# Changing a minibinder against the chaperone NapD

The starting design was an 88-residue helical minibinder modelled against the chaperone NapD from Bacillaceae. The target sequence may cover only one domain.

Target: MVVSGYYIDTIEGKALSAAIAIGKIKGVDVRHIEENKKIMVIIESDTPGQNDTISDSLKYIDGVLSTSVVYSNYNGK

Starting design: SSKSFLNKLKQVLKETIKKYAEKQGGGGSISDKRIDKFGDFLAEKIVKVYEEANGDFTKEDIEKEFNKLTDDEDLKALFKEALKKRFN

A model of the two together, with the target as the first chain:
Amino acid sequence: MVVSGYYIDTIEGKALSAAIAIGKIKGVDVRHIEENKKIMVIIESDTPGQNDTISDSLKYIDGVLSTSVVYSNYNGK
Amino acid sequence: SSKSFLNKLKQVLKETIKKYAEKQGGGGSISDKRIDKFGDFLAEKIVKVYEEANGDFTKEDIEKEFNKLTDDEDLKALFKEALKKRFN
């Protein structure tokens, strides 16, 4: 089991729409949405490559400004 | 009652999220469990304001509070439609 955690900064007003789009991604669990434009997610996958693919995809969701890894059980990214 | 208000509000929010997720299209789907989680989260924010209003809280006030949570016009329109259906 490969697990990572990310904080996602969004454009103000787009956190909810981004969180809904993120919630459609297999392996991603939206844990928290902060009023101030932050989303916290946990990503589970079978392989590190799958985990990287999923986490990298978050950057392209409309309204996402940046992503920051806060936990990873497979590397130091 | 407060329970009746909360249950109606949760239903409005969950319908809004479900319809919005379907409208976005693309790959993947959002499970009922995740829809429930989002609905509960959003309901908590609005119920807090409802409780502070001490009973002076209209359908228009509910809409205003939801509209503070997003700038997305589709989310706002879907919420307004679902709200009208259940608070009519």

The binder's first helix lay along the target helix bearing Ser17, Ile20, Ala21 and Lys24. From its second helix, Arg34, Lys37, Phe38 and Phe41 reached the end of that target helix and the adjoining strand, Val28 to Ile33. The binder's Leu42, Phe66 and Leu75 gathered around the target's Leu16.

All structures and binding outcomes here were computed, not measured. Each step changed the parent, meaning the best design so far.

## 1. K45H

Checked in silico, K45H looked like a wash, and the parent stayed. Neither lysine nor histidine at this second-helix position touched the target consistently, so the swap probably had little to act on.

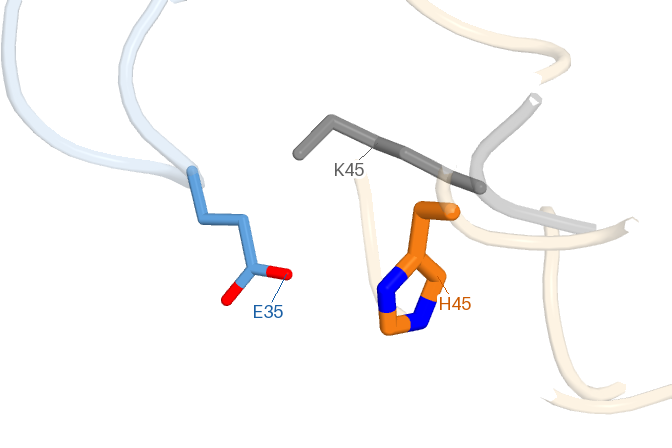
K45H near the target's Glu35, with the old side chain gray, the new one orange and target residues blue. Only one of the repeated predictions is pictured each time, with dashes for its possible hydrogen bonds; the text goes by what most predictions agree on, which may be fewer bonds.

## 2. I17V, Y20L, Q24W, F38V

Together, I17V, Y20L, Q24W and F38V were expected to weaken the complex greatly. The variant could not be placed reliably. In the parent, binder residues 17, 20 and 24 lined the target helix, while Phe38 covered the target's Ala19, Ile20, Val30 and Ile33. Shrinking three side chains and enlarging another may have spoiled that fit.

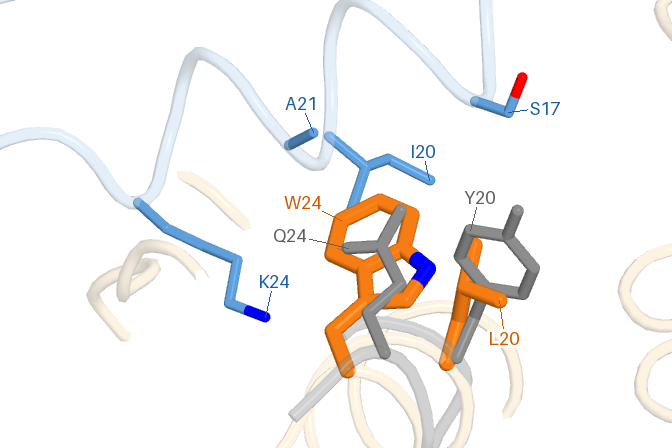
Q24W and Y20L laid onto the parent's pose, beside the target's Ser17, Ile20, Ala21 and Lys24.

## 3. Y20Q, R34I

Per the model, Y20Q with R34I probably lowered affinity sharply, and no dependable binding position emerged. The binder's Tyr20 had rested against the target's Ser17 and Ile20, and its Arg34 had hydrogen-bonded to the backbone of the target's Gly23, Ile25 and Val28. Glutamine lacks the ring and isoleucine's side chain cannot hydrogen-bond, so either loss could have mattered.

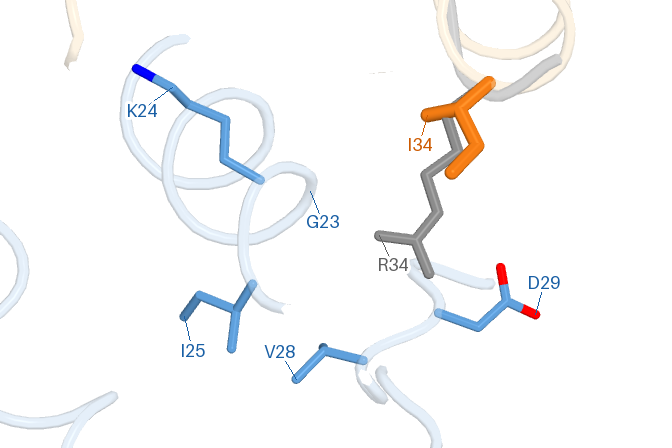
R34I laid onto the parent's pose, near the target's Gly23, Ile25 and Val28.

## 4. L42V

In silico, L42V came out about even and was not kept. Valine still reached the target's Leu16 from the second helix, suggesting that a smaller hydrophobic side chain sufficed.

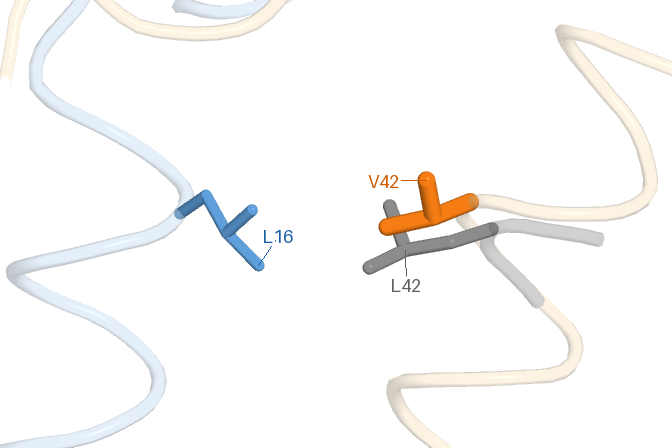
L42V beside the target's Leu16.

## 5. A21G, Q24L, F38E, F41Q

A21G, Q24L, F38E and F41Q were together expected to weaken the complex. The first-helix contacts survived, but the binder's Glu38 only grazed the target's Val30 and Ile33. Its Gln41 traded contact with the target's His32 and Ile33 for a hydrogen bond to the backbone of Arg31. Polar side chains probably suited this largely hydrophobic patch poorly.

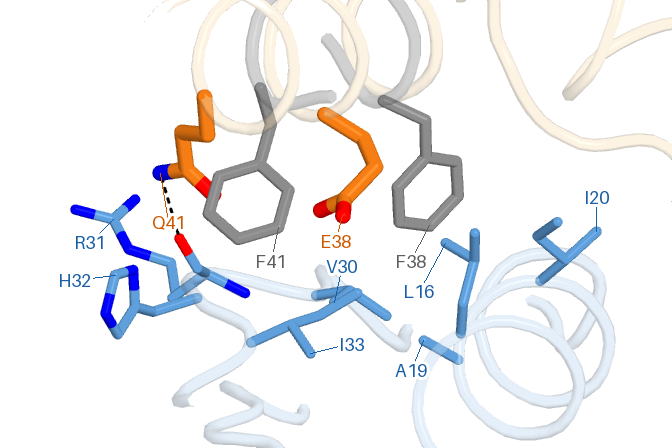
F38E and F41Q near the target's Ile20, Val30, Arg31, His32 and Ile33.

## 6. S29D

The model suggested that S29D left affinity about unchanged, so the parent stood. Serine and aspartate in this binder loop both merely brushed the target's Gly23 and Lys24, and the added charge formed no salt bridge.

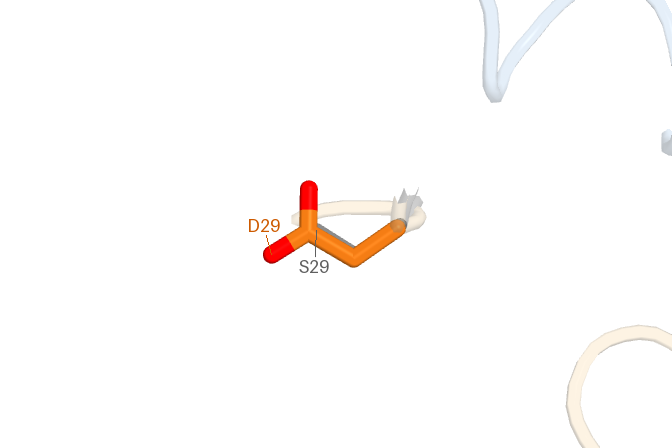
S29D, with no target residue close enough to be drawn.

## 7. L75Q

Checked computationally, L75Q looked like a major downgrade, with no trustworthy placement on the target. In the binder's fourth helix, Leu75 had sat against the target's Leu16 and Ser17. A polar amide probably disrupted the hydrophobic cluster there, and as the only change it marked this position as sensitive.

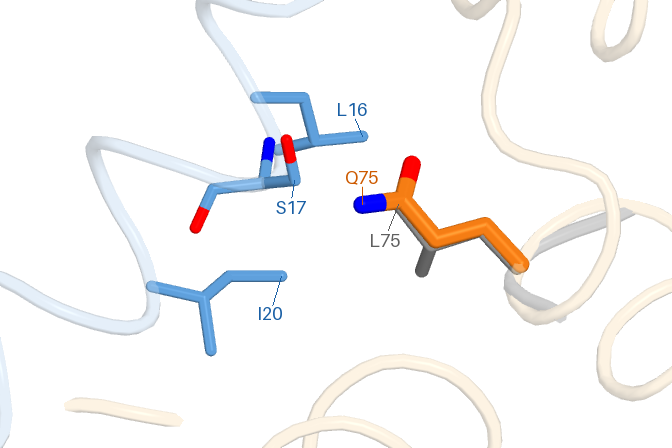
L75Q laid onto the parent's pose, near the target's Leu16, Ser17 and Ile20.

## 8. Q24H, R34S, F38H, L42R

The combination of Q24H, R34S, F38H and L42R was expected to weaken the complex severely. Its position on the target was unresolved. Serine likely fell short of the backbone that the binder's Arg34 had reached, while histidine and arginine brought polarity to hydrophobic contacts. Their separate effects were unknown.

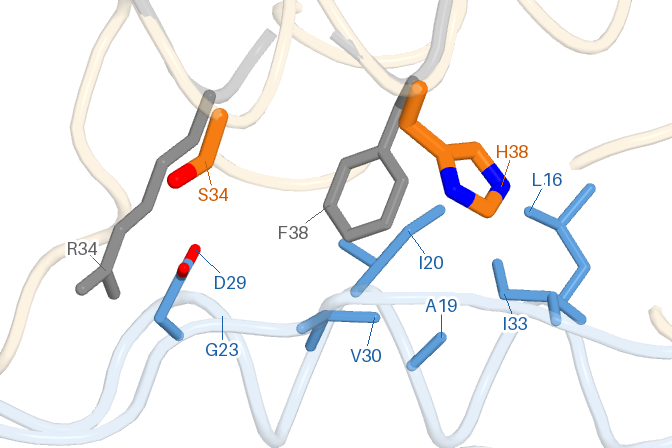
R34S and F38H laid onto the parent's pose, near the target's Ile20, Gly23, Val30 and Ile33.

## 9. R34K, K37R

Per the model, R34K with K37R probably boosted affinity, and this variant became the parent. The binder's Lys34 kept the hydrogen bonds to the target backbone. Its Arg37 kept the salt bridge to the target's Asp29, without the close approach to the like-charged Arg31 that lysine had made. Reduced repulsion may have helped, though neither change was tested alone.

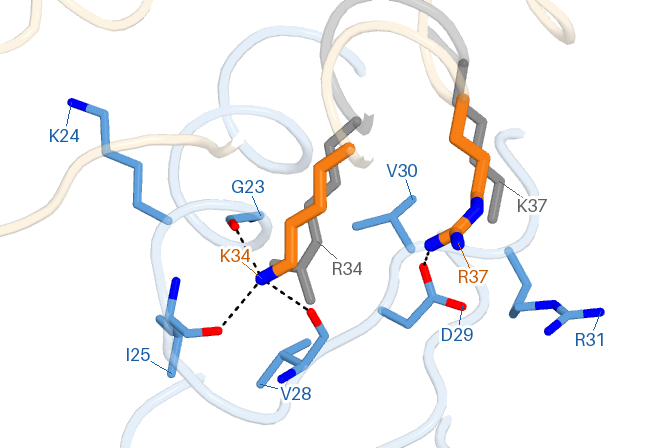
R34K and K37R near the target's Gly23, Ile25, Val28, Asp29 and Arg31.

## 10. S29P

S29P looked neutral in silico and was set aside. Proline lost serine's faint contact with the target's Lys24, again suggesting that this loop position contributed little.

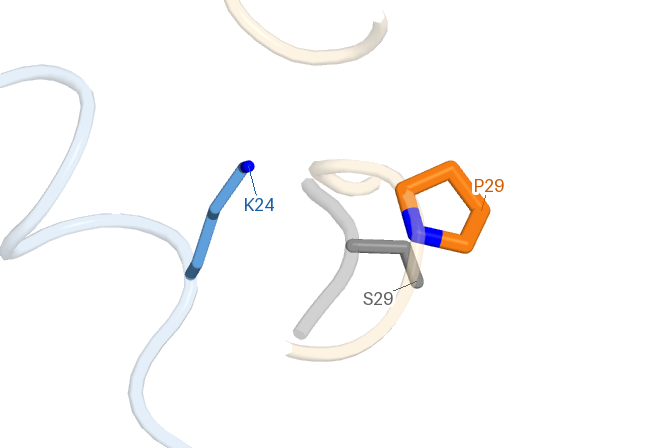
S29P near the target's Lys24.

## 11. K34Q

K34Q was expected to strengthen the complex and was carried forward. Glutamine gave up lysine's hydrogen bonds around the end of the target helix, instead lying against the target's Val30 and bonding to its backbone. The binder's Arg37 also gained contact with the target's Arg31. A neutral amide, able to donate and accept hydrogen bonds, apparently suited the exposed strand edge.

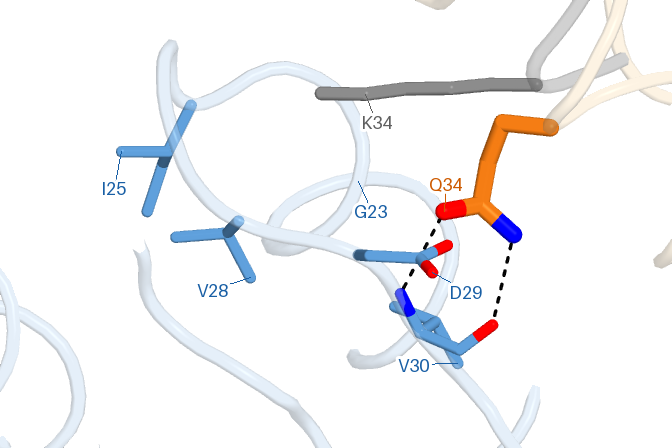
K34Q near the target's Gly23, Ile25, Val28 and Val30.

## 12. V12I, Q24S, Q34E, L75M

According to the model, V12I, Q24S, Q34E and L75M together probably lowered affinity. The binder's Glu34 still bonded to the target's Val30 backbone but put a negative charge near its Asp29. The binder's Ser24 lost glutamine's contacts with the target's Ser17 and Ala21, and its Phe66 and Thr70 also lost contacts. Its Met75 kept leucine's partners, and position 12 stayed off the interface. Repulsion and lost reach were both plausible causes.

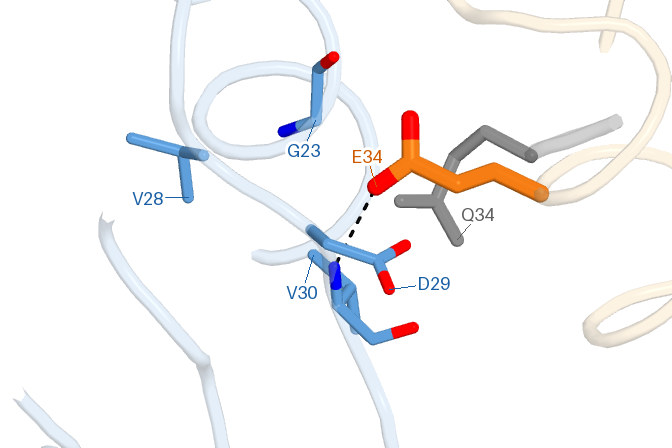
Q34E near the target's Gly23, Asp29 and Val30.

## 13. A21S, Q34K

In silico, A21S with Q34K looked like a downgrade. The binder's Lys34 turned back from the target's Val30 to the backbone of Gly23 and Val28, consistent with the preference for glutamine in step 11. The binder's Ser21 kept a backbone hydrogen bond to the target's Lys24 but lost alanine's close fit against it, which may also have contributed.

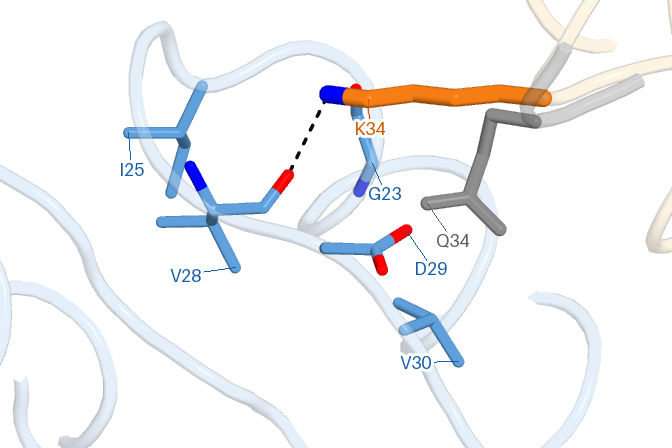
Q34K near the target's Gly23, Val28 and Val30.

## 14. L69I

L69I was expected to leave the complex about as stable, and the parent remained. Isoleucine in the third helix met the target's Leu16 more fully than leucine had, but the binder's Gln24 lost its hydrogen bond to the target's Ser17. These shifts may have cancelled.

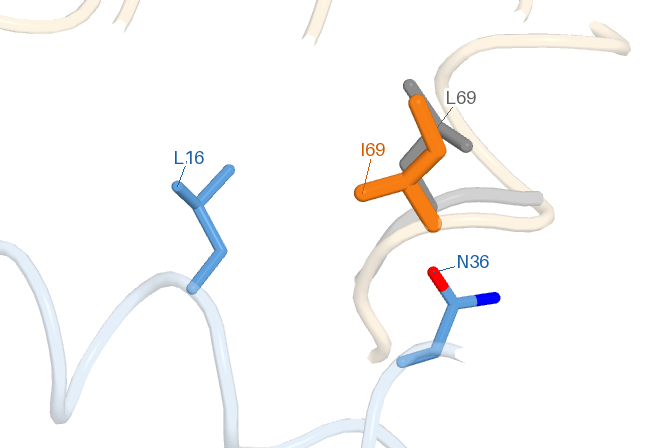
L69I near the target's Leu16 and Asn36.

## 15. Q34R, F38I

Per the model, Q34R with F38I probably reduced affinity. Arginine returned to the backbone of the target's Gly23, Ile25 and Val28, while isoleucine kept only Ile20 of phenylalanine's partners. Both positions thus lost the target's Val30, a possible reason for the decline.

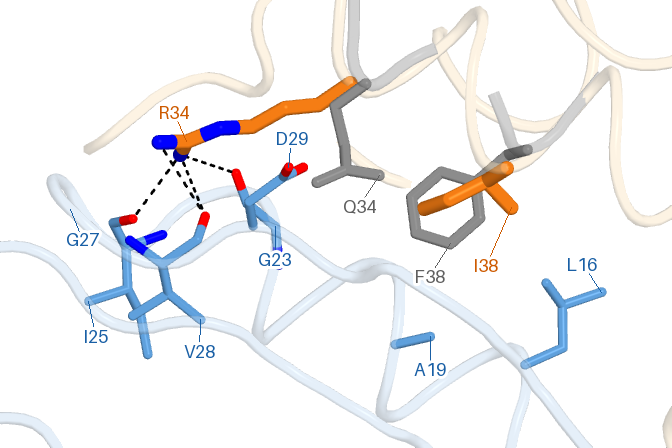
Q34R and F38I near the target's Ala19, Gly23, Ile25 and Val28.

## 16. L6F, G28V, F38I, F41L

Checked in silico, L6F, G28V, F38I and F41L together looked like an upgrade, and all four were kept. Valine in the binder's loop settled against the target's Lys24, which glycine had hardly reached. The binder's Ile38 met the target's Ile20 and Val30, and its Leu41 preserved contact with the target's Arg31, His32 and Ile33. Position 6 remained off the interface.

The binder's Gln34 also gained contact with the target's Gly23 and a hydrogen bond to its Val28 backbone. Smaller hydrophobic side chains may have allowed closer seating, but no change could be credited alone. Isoleucine at binder position 38 was at least tolerated in this setting.

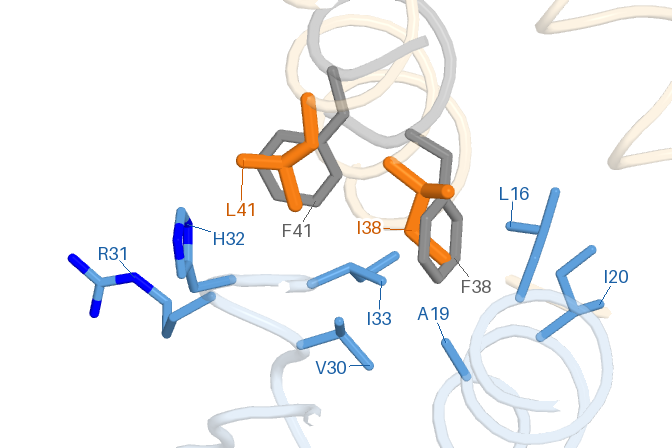
F38I and F41L near the target's Ile20, Val30, Arg31, His32 and Ile33.

## 17. V28G, I30V, Q34Y, I38F

V28G, I30V, Q34Y and I38F were together expected to weaken the complex greatly. The binder's Gly28 no longer touched the target, and its Val30 shifted from the target's Ile20 and Gly23 to Lys24. Its Tyr34 left the target strand and bonded to the backbone of Ile20. Although the binder's Phe38 made broader contact, its Arg37 and Leu41 lost some of their hold on the strand. Two bulky rings may have pushed the second helix away.

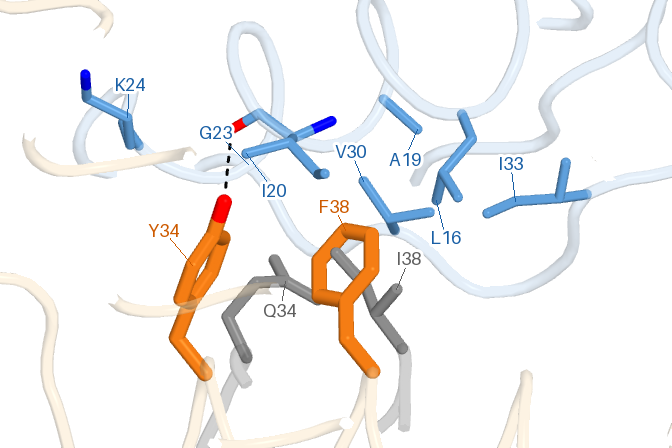
Q34Y and I38F near the target's Leu16, Ile20, Gly23 and Val30.

## 18. D40S

The model indicated that D40S probably did not alter affinity, and it was not adopted. Neither aspartate nor serine at this second-helix position engaged the target consistently, which likely explains the indifference.

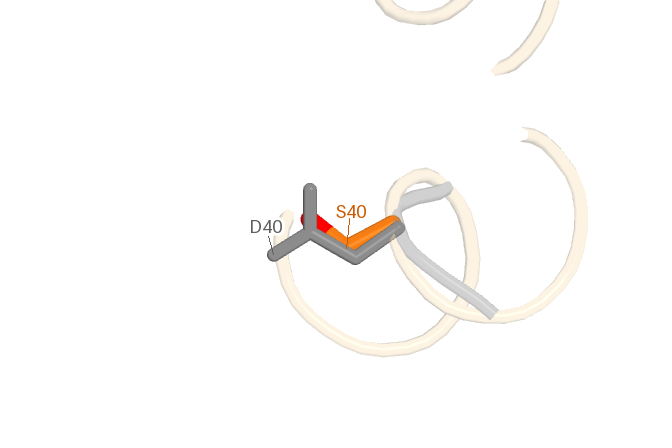
D40S, with no target residue close enough to be drawn.

## The final design

The best design came from step 16 and carried L6F, G28V, R34Q, K37R, F38I and F41L relative to the start. It was predicted to bind far better than the starting design, with a confidently modelled interface.

Final design: SSKSFFNKLKQVLKETIKKYAEKQGGGVSISDKQIDRIGDLLAEKIVKVYEEANGDFTKEDIEKEFNKLTDDEDLKALFKEALKKRFN

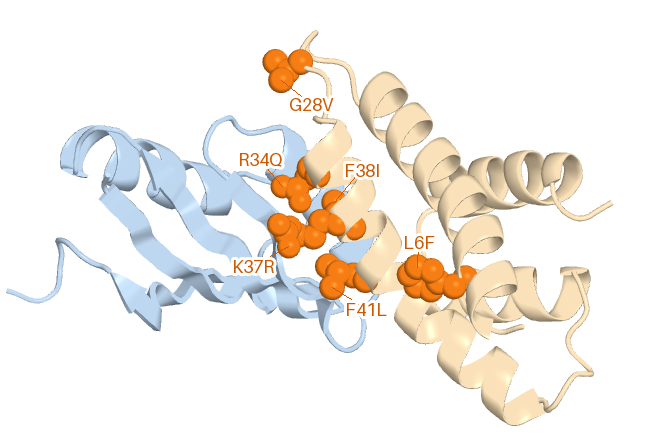
The final complex, with the target pale blue, the binder pale orange and side chains differing from the start as orange spheres.

## What the target wants from a binder

The predictions favored hydrophobic cover for the target's Leu16, Ile20, Val30 and Ile33, supplied by binder positions 38, 41, 42, 66 and 75. Aliphatic side chains served at 38 and 41, and leucine or valine at 42. The best design also kept its Ile17, Tyr20 and Gln24 along the target helix and set a loop valine at 28 against the target's Lys24, though these were changed only in groups.

At the target's strand edge, the predictions favored glutamine at binder position 34, bonding to the Val30 backbone, with arginine at 37 pairing with the target's Asp29. The changes tried at binder positions 29, 40, 45 and 69 made little predicted difference.

The clearest thing to avoid was a polar replacement for the binder's Leu75. Variants with polar residues at 38, 41 or 42, or with glutamate or tyrosine at 34, were also predicted to bind worse, although each carried other changes too.